# Binding a Halosimplex STAS/SEC14 domain-containing protein

The target is a STAS/SEC14 domain-containing protein from Halosimplex.

Target sequence: MPRQVAADTEKYTIEIDEDIDAIVHTWDEFAAGQEFRDGCNELLDVVRRNDKSKMIIDTSGIQAHDEADKEWLQEEWIPKEIEAGIEHSVTVTSDSVISEMEMEEFVDQTQDLPFTYVMAGDMGEAREWIDEQ

Starting minibinder: QNSSSRRKKVLIAYEAKEEGGKRVYVPKVFTIDFGSKDAAVELHKALFQINSTLQELDPNDEEDRKVREEILENFRKFMNQ

Modelled complex:
Amino acid sequence: MPRQVAADTEKYTIEIDEDIDAIVHTWDEFAAGQEFRDGCNELLDVVRRNDKSKMIIDTSGIQAHDEADKEWLQEEWIPKEIEAGIEHSVTVTSDSVISEMEMEEFVDQTQDLPFTYVMAGDMGEAREWIDEQ
Amino acid sequence: QNSSSRRKKVLIAYEAKEEGGKRVYVPKVFTIDFGSKDAAVELHKALFQINSTLQELDPNDEEDRKVREEILENFRKFMNQ
Repeated sequence: MPRQVAADTEKYTIEIDEDIDAIVHTWDEFAAGQEFRDGCNELLDVVRRNDKSKMIIDTSGIQAHDEADKEWLQEEWIPKEIEAGIEHSVTVTSDSVISEMEMEEFVDQTQDLPFTYVMAGDMGEAREWIDEQ
Repeated sequence: QNSSSRRKKVLIAYEAKEEGGKRVYVPKVFTIDFGSKDAAVELHKALFQINSTLQELDPNDEEDRKVREEILENFRKFMNQ
């Protein structure tokens, strides 16, 4: 079963994708406050339950984060990503200014770290990178 | 290594601040110590800040275009350190 839906709300979808051995989280609409944070934490729960080490987060549908939520992500959620077992994470953005070549160079310079995070300009690029990990 | 140095690299991102109801972007400095166990987490925080700000910037606003150029320049400097 190559793809399973682990969560499906009006605001986001979380899928388990066995073809690329990753969890894929897509934000379909803007969310803030508890709703946003619950979605982020549910993602980590899905990661833990499925023993996945690779993740794609599509944030292209979120134009602006709530400022308190950005702080919460940096202080509370991001440290927990590694604790949950993630080794590779890609965020898909609507406007990628950093080229694919520059991101590849960045990965080469940081590949000795226990966790790598990159940005991709679309889901196709994100899936290709994650599948190579 | 002849010089015993921490492998620290600087990545400068920008974060939003409110000044009189207007959004302005100010530098936020991340010093990544590649000898530290926290390097991966801190680097992730920096890239998140960069990505988050890039998604918010208005390409038609002159000040936002300058911030975008500074983010790119600082990312490239980080890679060349």

Every structure and binding effect described here is a computed prediction, not a measurement.

## 1. R76K

R76, on the binder's second helix, forms a salt bridge with target E102. Shortening it to lysine is predicted to be harmless, and the starting design remains the running best. K76 only grazes E102, so the bridge seems dispensable.

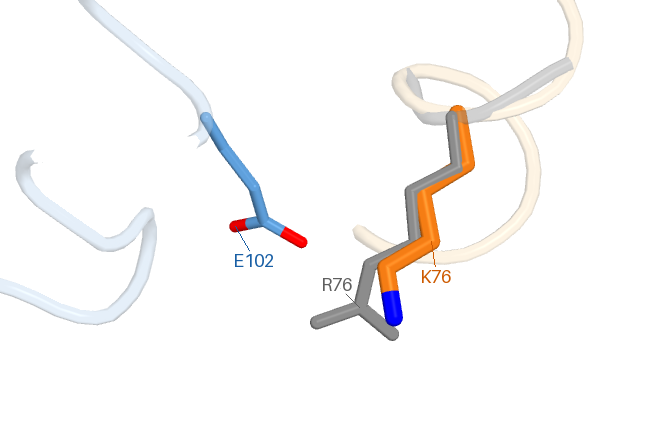
R76K beside target E102, with the old side chain gray, the new one orange and target residues blue. Each close-up shows one of several predicted models, with close polar atoms joined by dashes; the description keeps to bonds found in a majority of the models.

## 2. F30R/F34A/A39G

Binder strand residue F30 brushes target Q74, loop residue F34 packs against target T110 and L113, and first-helix A39 grazes L113. The calculation strongly disfavors the combination. R30 still brushes Q74, A34 keeps only a trace of the L113 contact, and G39 has no steady partner. Lost packing or a loosened binder fold could be responsible.

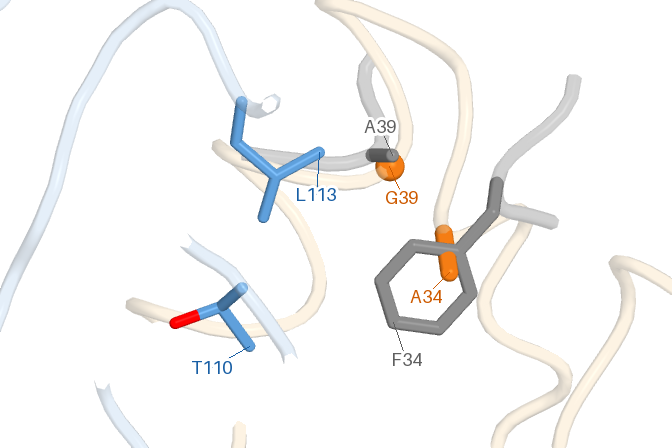
F34A and A39G near target T110 and L113.

## 3. R76Y

Tyrosine replaces the binder arginine that pairs with target E102. The calculation is indifferent. Y76 hardly reaches E102, again suggesting that this position needs no positive charge.

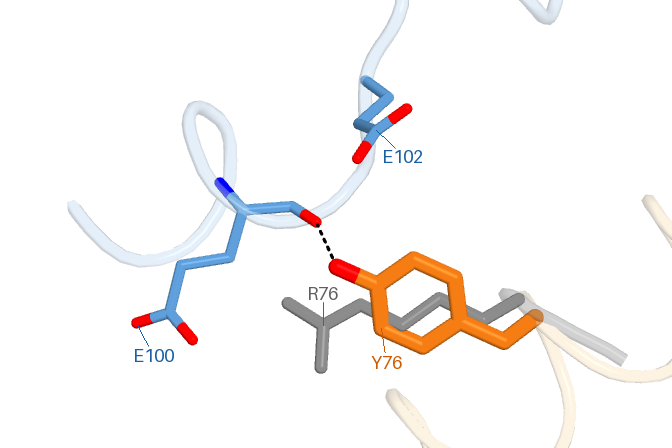
R76Y with target E100 and E102.

## 4. V41P/L47V/F78L

On the binder's first helix, V41 rests on target P79 and I82, and L47 on F106 and Y117; second-helix F78 also meets F106. These edits are predicted to be very harmful. V47 keeps its partners, but P41 loses P79 and L78 leaves F106. Proline may strain the helix, and smaller side chains may underfill the hydrophobic patch.

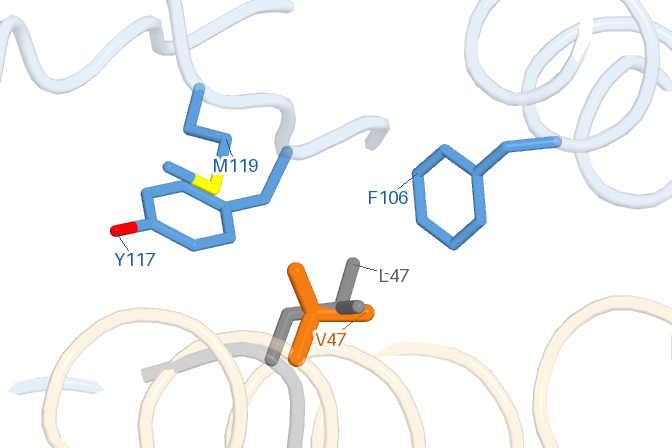
L47V with target F106, Y117 and M119.

## 5. L72I

Second-helix L72 of the binder lies against target V97 and I98. Its isomer is predicted to be harmless. I72 retains only V97, so the I98 contact appears to matter little.

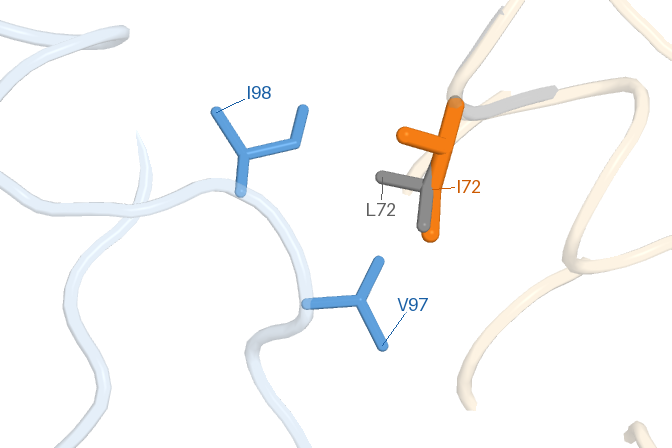
L72I beside target V97 and I98.

## 6. V41I/I50K/L72V

Binder V41 touches target P79 and I82, L72 touches V97 and I98, and first-helix I50 has no steady target partner. The trio is strongly disfavored by the calculation. No reliable pose emerges, so contacts cannot explain the loss. One possibility is that lysine puts a charge where the binder needs hydrophobic packing.

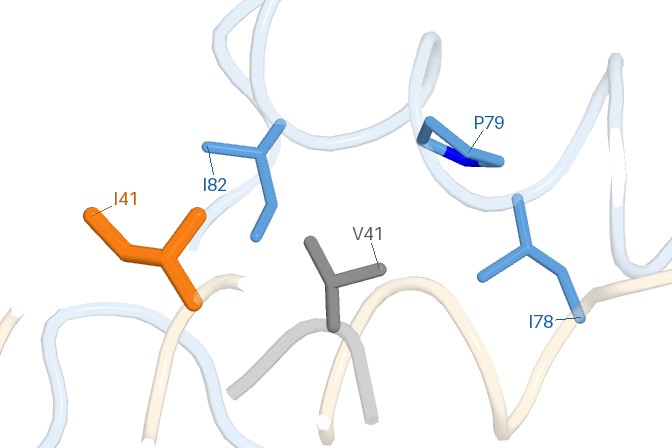
V41I overlaid on the earlier pose, near target I78, P79 and I82.

## 7. Q49L/R68W/F78Y

Binder Q49 hydrogen-bonds to target Q74, second-helix R68 pairs with D95 and leans on V97, and F78 meets F106. The predicted net effect is neutral. The hydrogen bond and salt bridge disappear, while W68 stays on V97 and Y78 on F106. Those polar links may be minor, or gains may offset their loss.

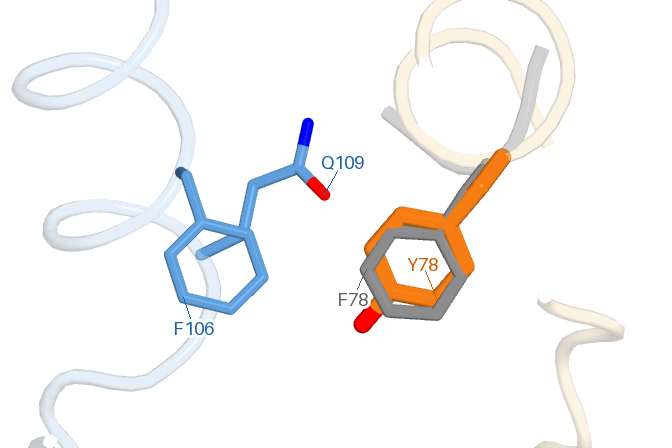
F78Y with target F106 and Q109.

## 8. F30D

Binder F30 makes only glancing contact with target Q74. Aspartate here is predicted to be very harmful. D30 has no steady partner, and binder K45 and F75 lose their packing on target I78 and I98, respectively. The phenylalanine probably supports the binder's own fold, which would also fit round 2.

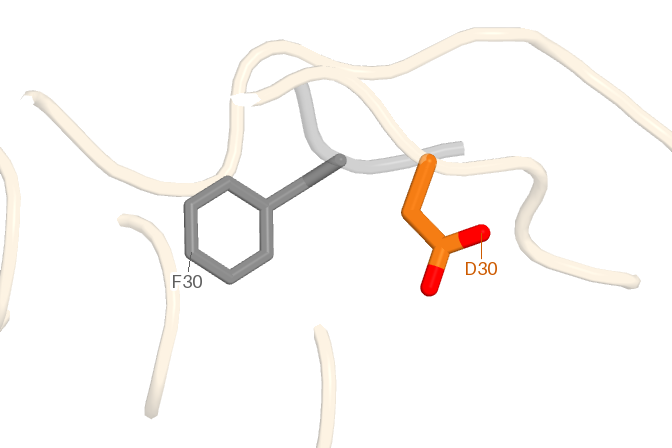
F30D, with the old binder overlaid on the new pose and no target residue close enough to draw.

## 9. Q55N

Q55, on the binder's first helix, hydrogen-bonds to target T59 and packs against T93. The shorter amide leaves the prediction essentially unchanged. N55 instead lies against target Q63 and hydrogen-bonds to S94, apparently an even trade.

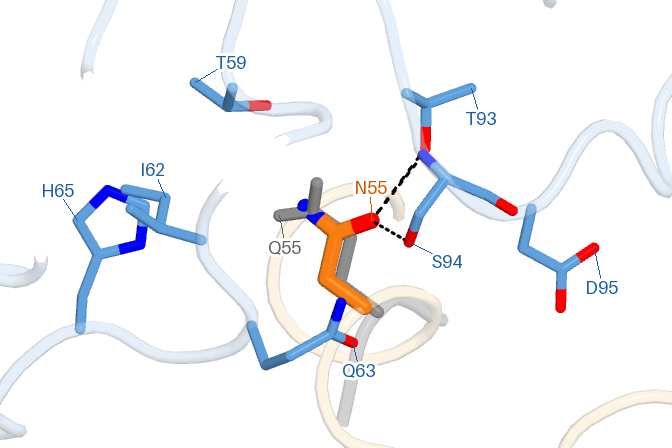
Q55N among target T59, Q63, T93 and S94.

## 10. K45T

Binder K45, in the first helix, lies across target Q74 and I78, with a backbone hydrogen bond to Q74. The calculation disfavors threonine. T45 keeps only the Q74 packing. Lysine's long, flexible stem probably covers this target helix better than a short, branched side chain.

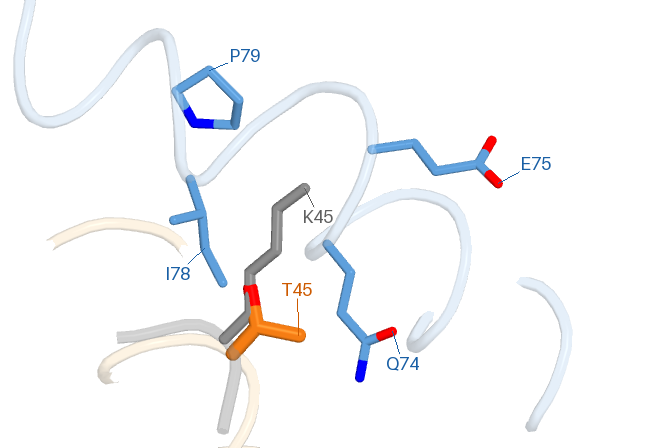
K45T facing target Q74, I78 and P79.

## 11. R23H/F48V/R68E

Binder strand residue R23 pairs with target E67, first-helix F48 nestles among K70, L73, Q74 and I78, and R68 pairs with D95. Together the edits are predicted to be severely harmful. The pose becomes too uncertain to read. Removing the central ring is a plausible cause, though reversing the charge near target D95 could contribute.

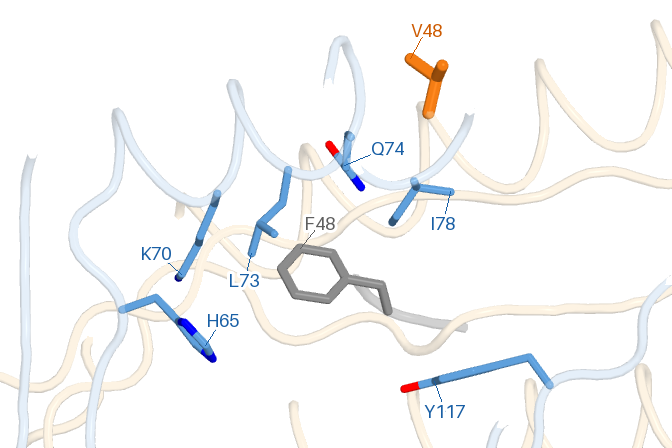
F48V overlaid on the earlier pose, among target K70, L73, Q74 and I78.

## 12. F34L

The binder's loop residue F34 covers target T110 and L113. Leucine is predicted to be harmless, although it only skims L113. The ring therefore seems optional in this design.

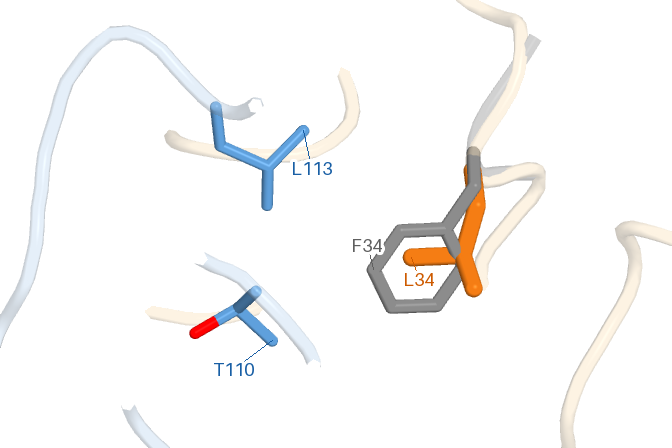
F34L near target T110 and L113.

## 13. Y14H

Y14, on the binder's first strand, has no lasting target contact. The calculation registers little difference with histidine. H14 also stays clear of the target, which likely explains the tolerance.

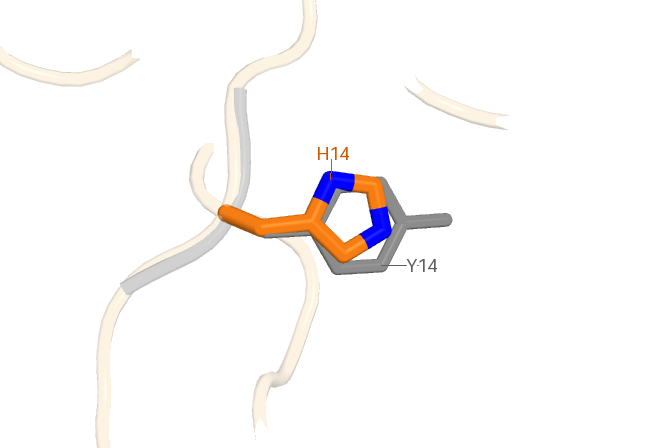
Y14H, with no target residue near enough to show.

## 14. K45Y/I50Y/E56W

Along the binder's first helix, K45 touches target Q74 and I78, I50 has no steady partner, and E56 meets A64 and pairs with K70 near the like-charged E67. This set is strongly disfavored by the calculation. Y45 keeps the packing but not the backbone hydrogen bond, Y50 finds no partner, and W56 retains only A64. Binder R23 also loses its bridge to target E67. The bulky rings may disturb the helix's seating.

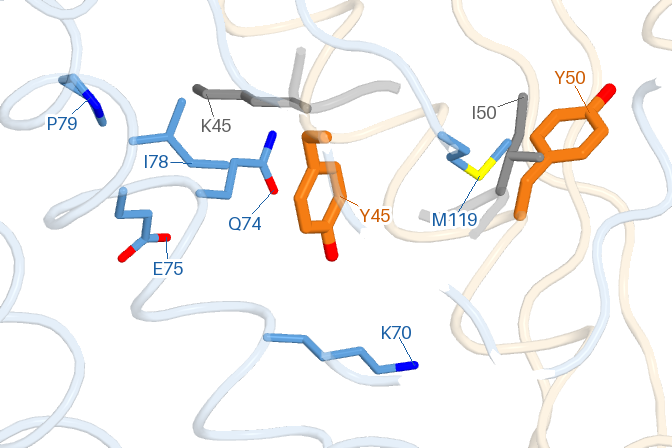
K45Y and I50Y with target K70, Q74, I78 and M119.

## 15. S52E

Binder S52, in the first helix, touches and hydrogen-bonds to target K70. Glutamate is predicted to be helpful, and this design becomes the running best. E52 still packs against K70 but also reaches target A64 and H65, hydrogen-bonding to the H65 backbone. Its length probably lets it anchor a loop that serine cannot reach.

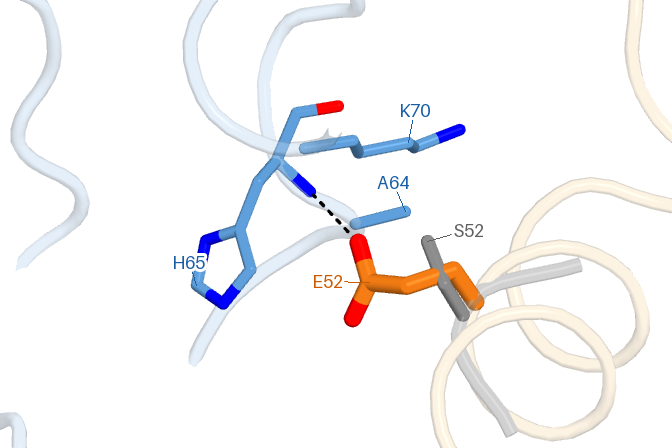
S52E with target A64, H65 and K70.

## 16. A16Q

In the design carrying E52, binder strand residue A16 grazes target E67. Glutamine makes no appreciable predicted difference and is not kept. Q16 packs against E67 while binder R23 loses its bridge there, so the changes may cancel.

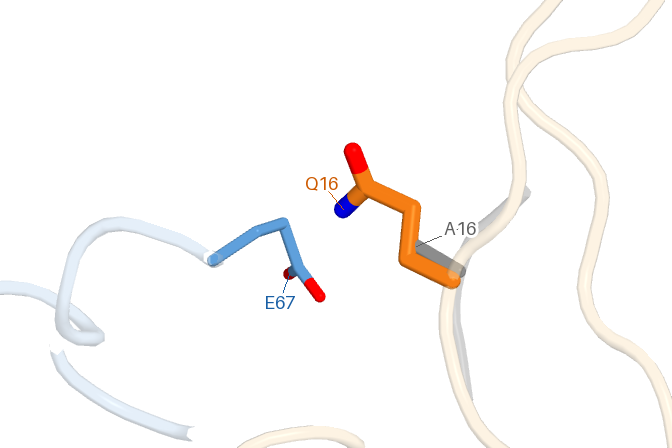
A16Q beside target E67.

## 17. V41I/F75Q/F78Y

Binder V41 sits on target P79 and I82, second-helix F75 on I98, M103 and F106, and F78 on F106. The calculation favors the combination, and all its edits join the running best. I41 keeps the same partners. Q75 stays on F106 and hydrogen-bonds to the backbone of target E100 and E102, while Y78 adds a hydrogen bond to Q109.

Polar groups that preserve packing may suit this edge of the hydrophobic patch. No edit can take sole credit: V41I also appeared in a disfavored set, and F78Y in a neutral one.

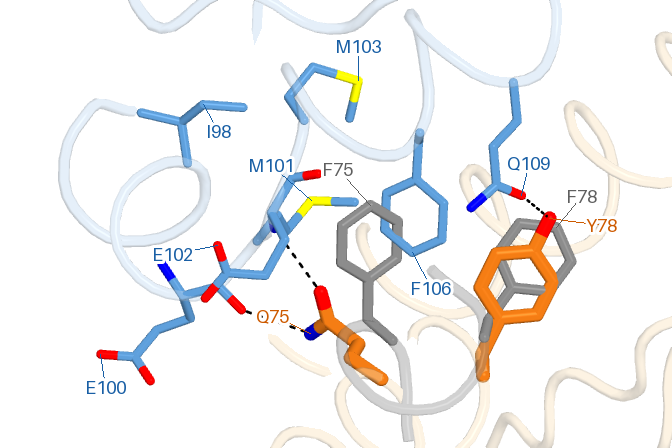
F75Q and F78Y with target E100, E102, F106 and Q109.

## 18. F34L/A40V/E56Q

Binder F34 now touches target Q109 and L113, first-helix A40 meets L113 and F115, and E56 pairs with K70. These edits are predicted to be harmful and are dropped. The pose shifts: L34 exchanges Q109 for D112, V40 adds I82 and P114, and Q56 reduces the salt bridge to a hydrogen bond. Since F34L was tolerated earlier, valine's bulk or the lost charge seems the likelier cause.

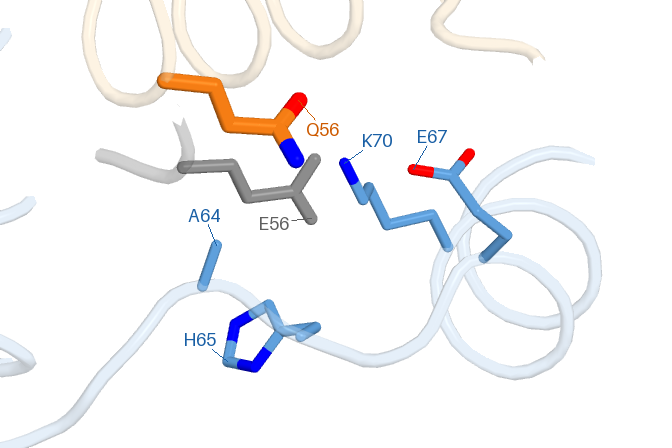
E56Q with target A64, H65, E67 and K70.

## What this target wants

The best design overall comes from round 17 and carries V41I/S52E/F75Q/F78Y, with a confidently predicted interface.

Final sequence: QNSSSRRKKVLIAYEAKEEGGKRVYVPKVFTIDFGSKDAAIELHKALFQINETLQELDPNDEEDRKVREEILENQRKYMNQ

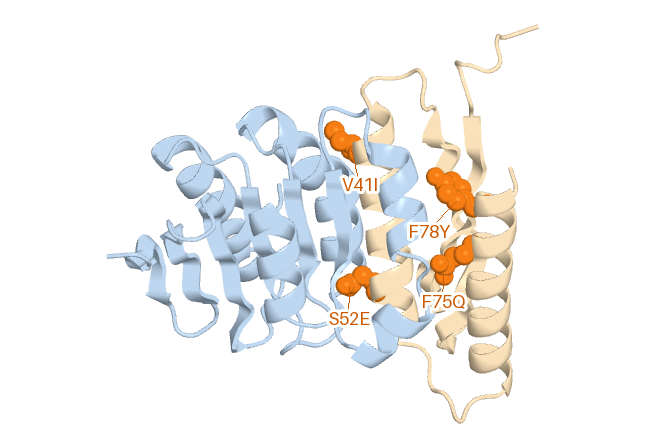
The final complex, with the target pale blue, the binder pale orange and the changed side chains as orange spheres.

The predictions favor a binder helix that presents hydrophobic surface to the target: I41 against P79 and I82, L47 against F106 and Y117, and F48 against L73 and I78. Binder H44 packs alongside and hydrogen-bonds to target E81, though it was never varied. Long, flexible K45 is preferred to threonine.

Around this core, the predictions favor polar side chains with reach. Binder E52, meeting the target's H65 backbone, is the best-isolated gain. Q75 and Y78, favored together with I41, combine packing on target F106 with hydrogen bonds. Binder positions 14, 16, 55 and 76 tolerate the substitutions tried.

The calculations argue against putting a charge at binder F30, despite its scant target contact. On the weaker evidence of combined edits, they also discourage proline at binder position 41, shrinking L47 or F48, enlarging A40, and replacing I50 or E56.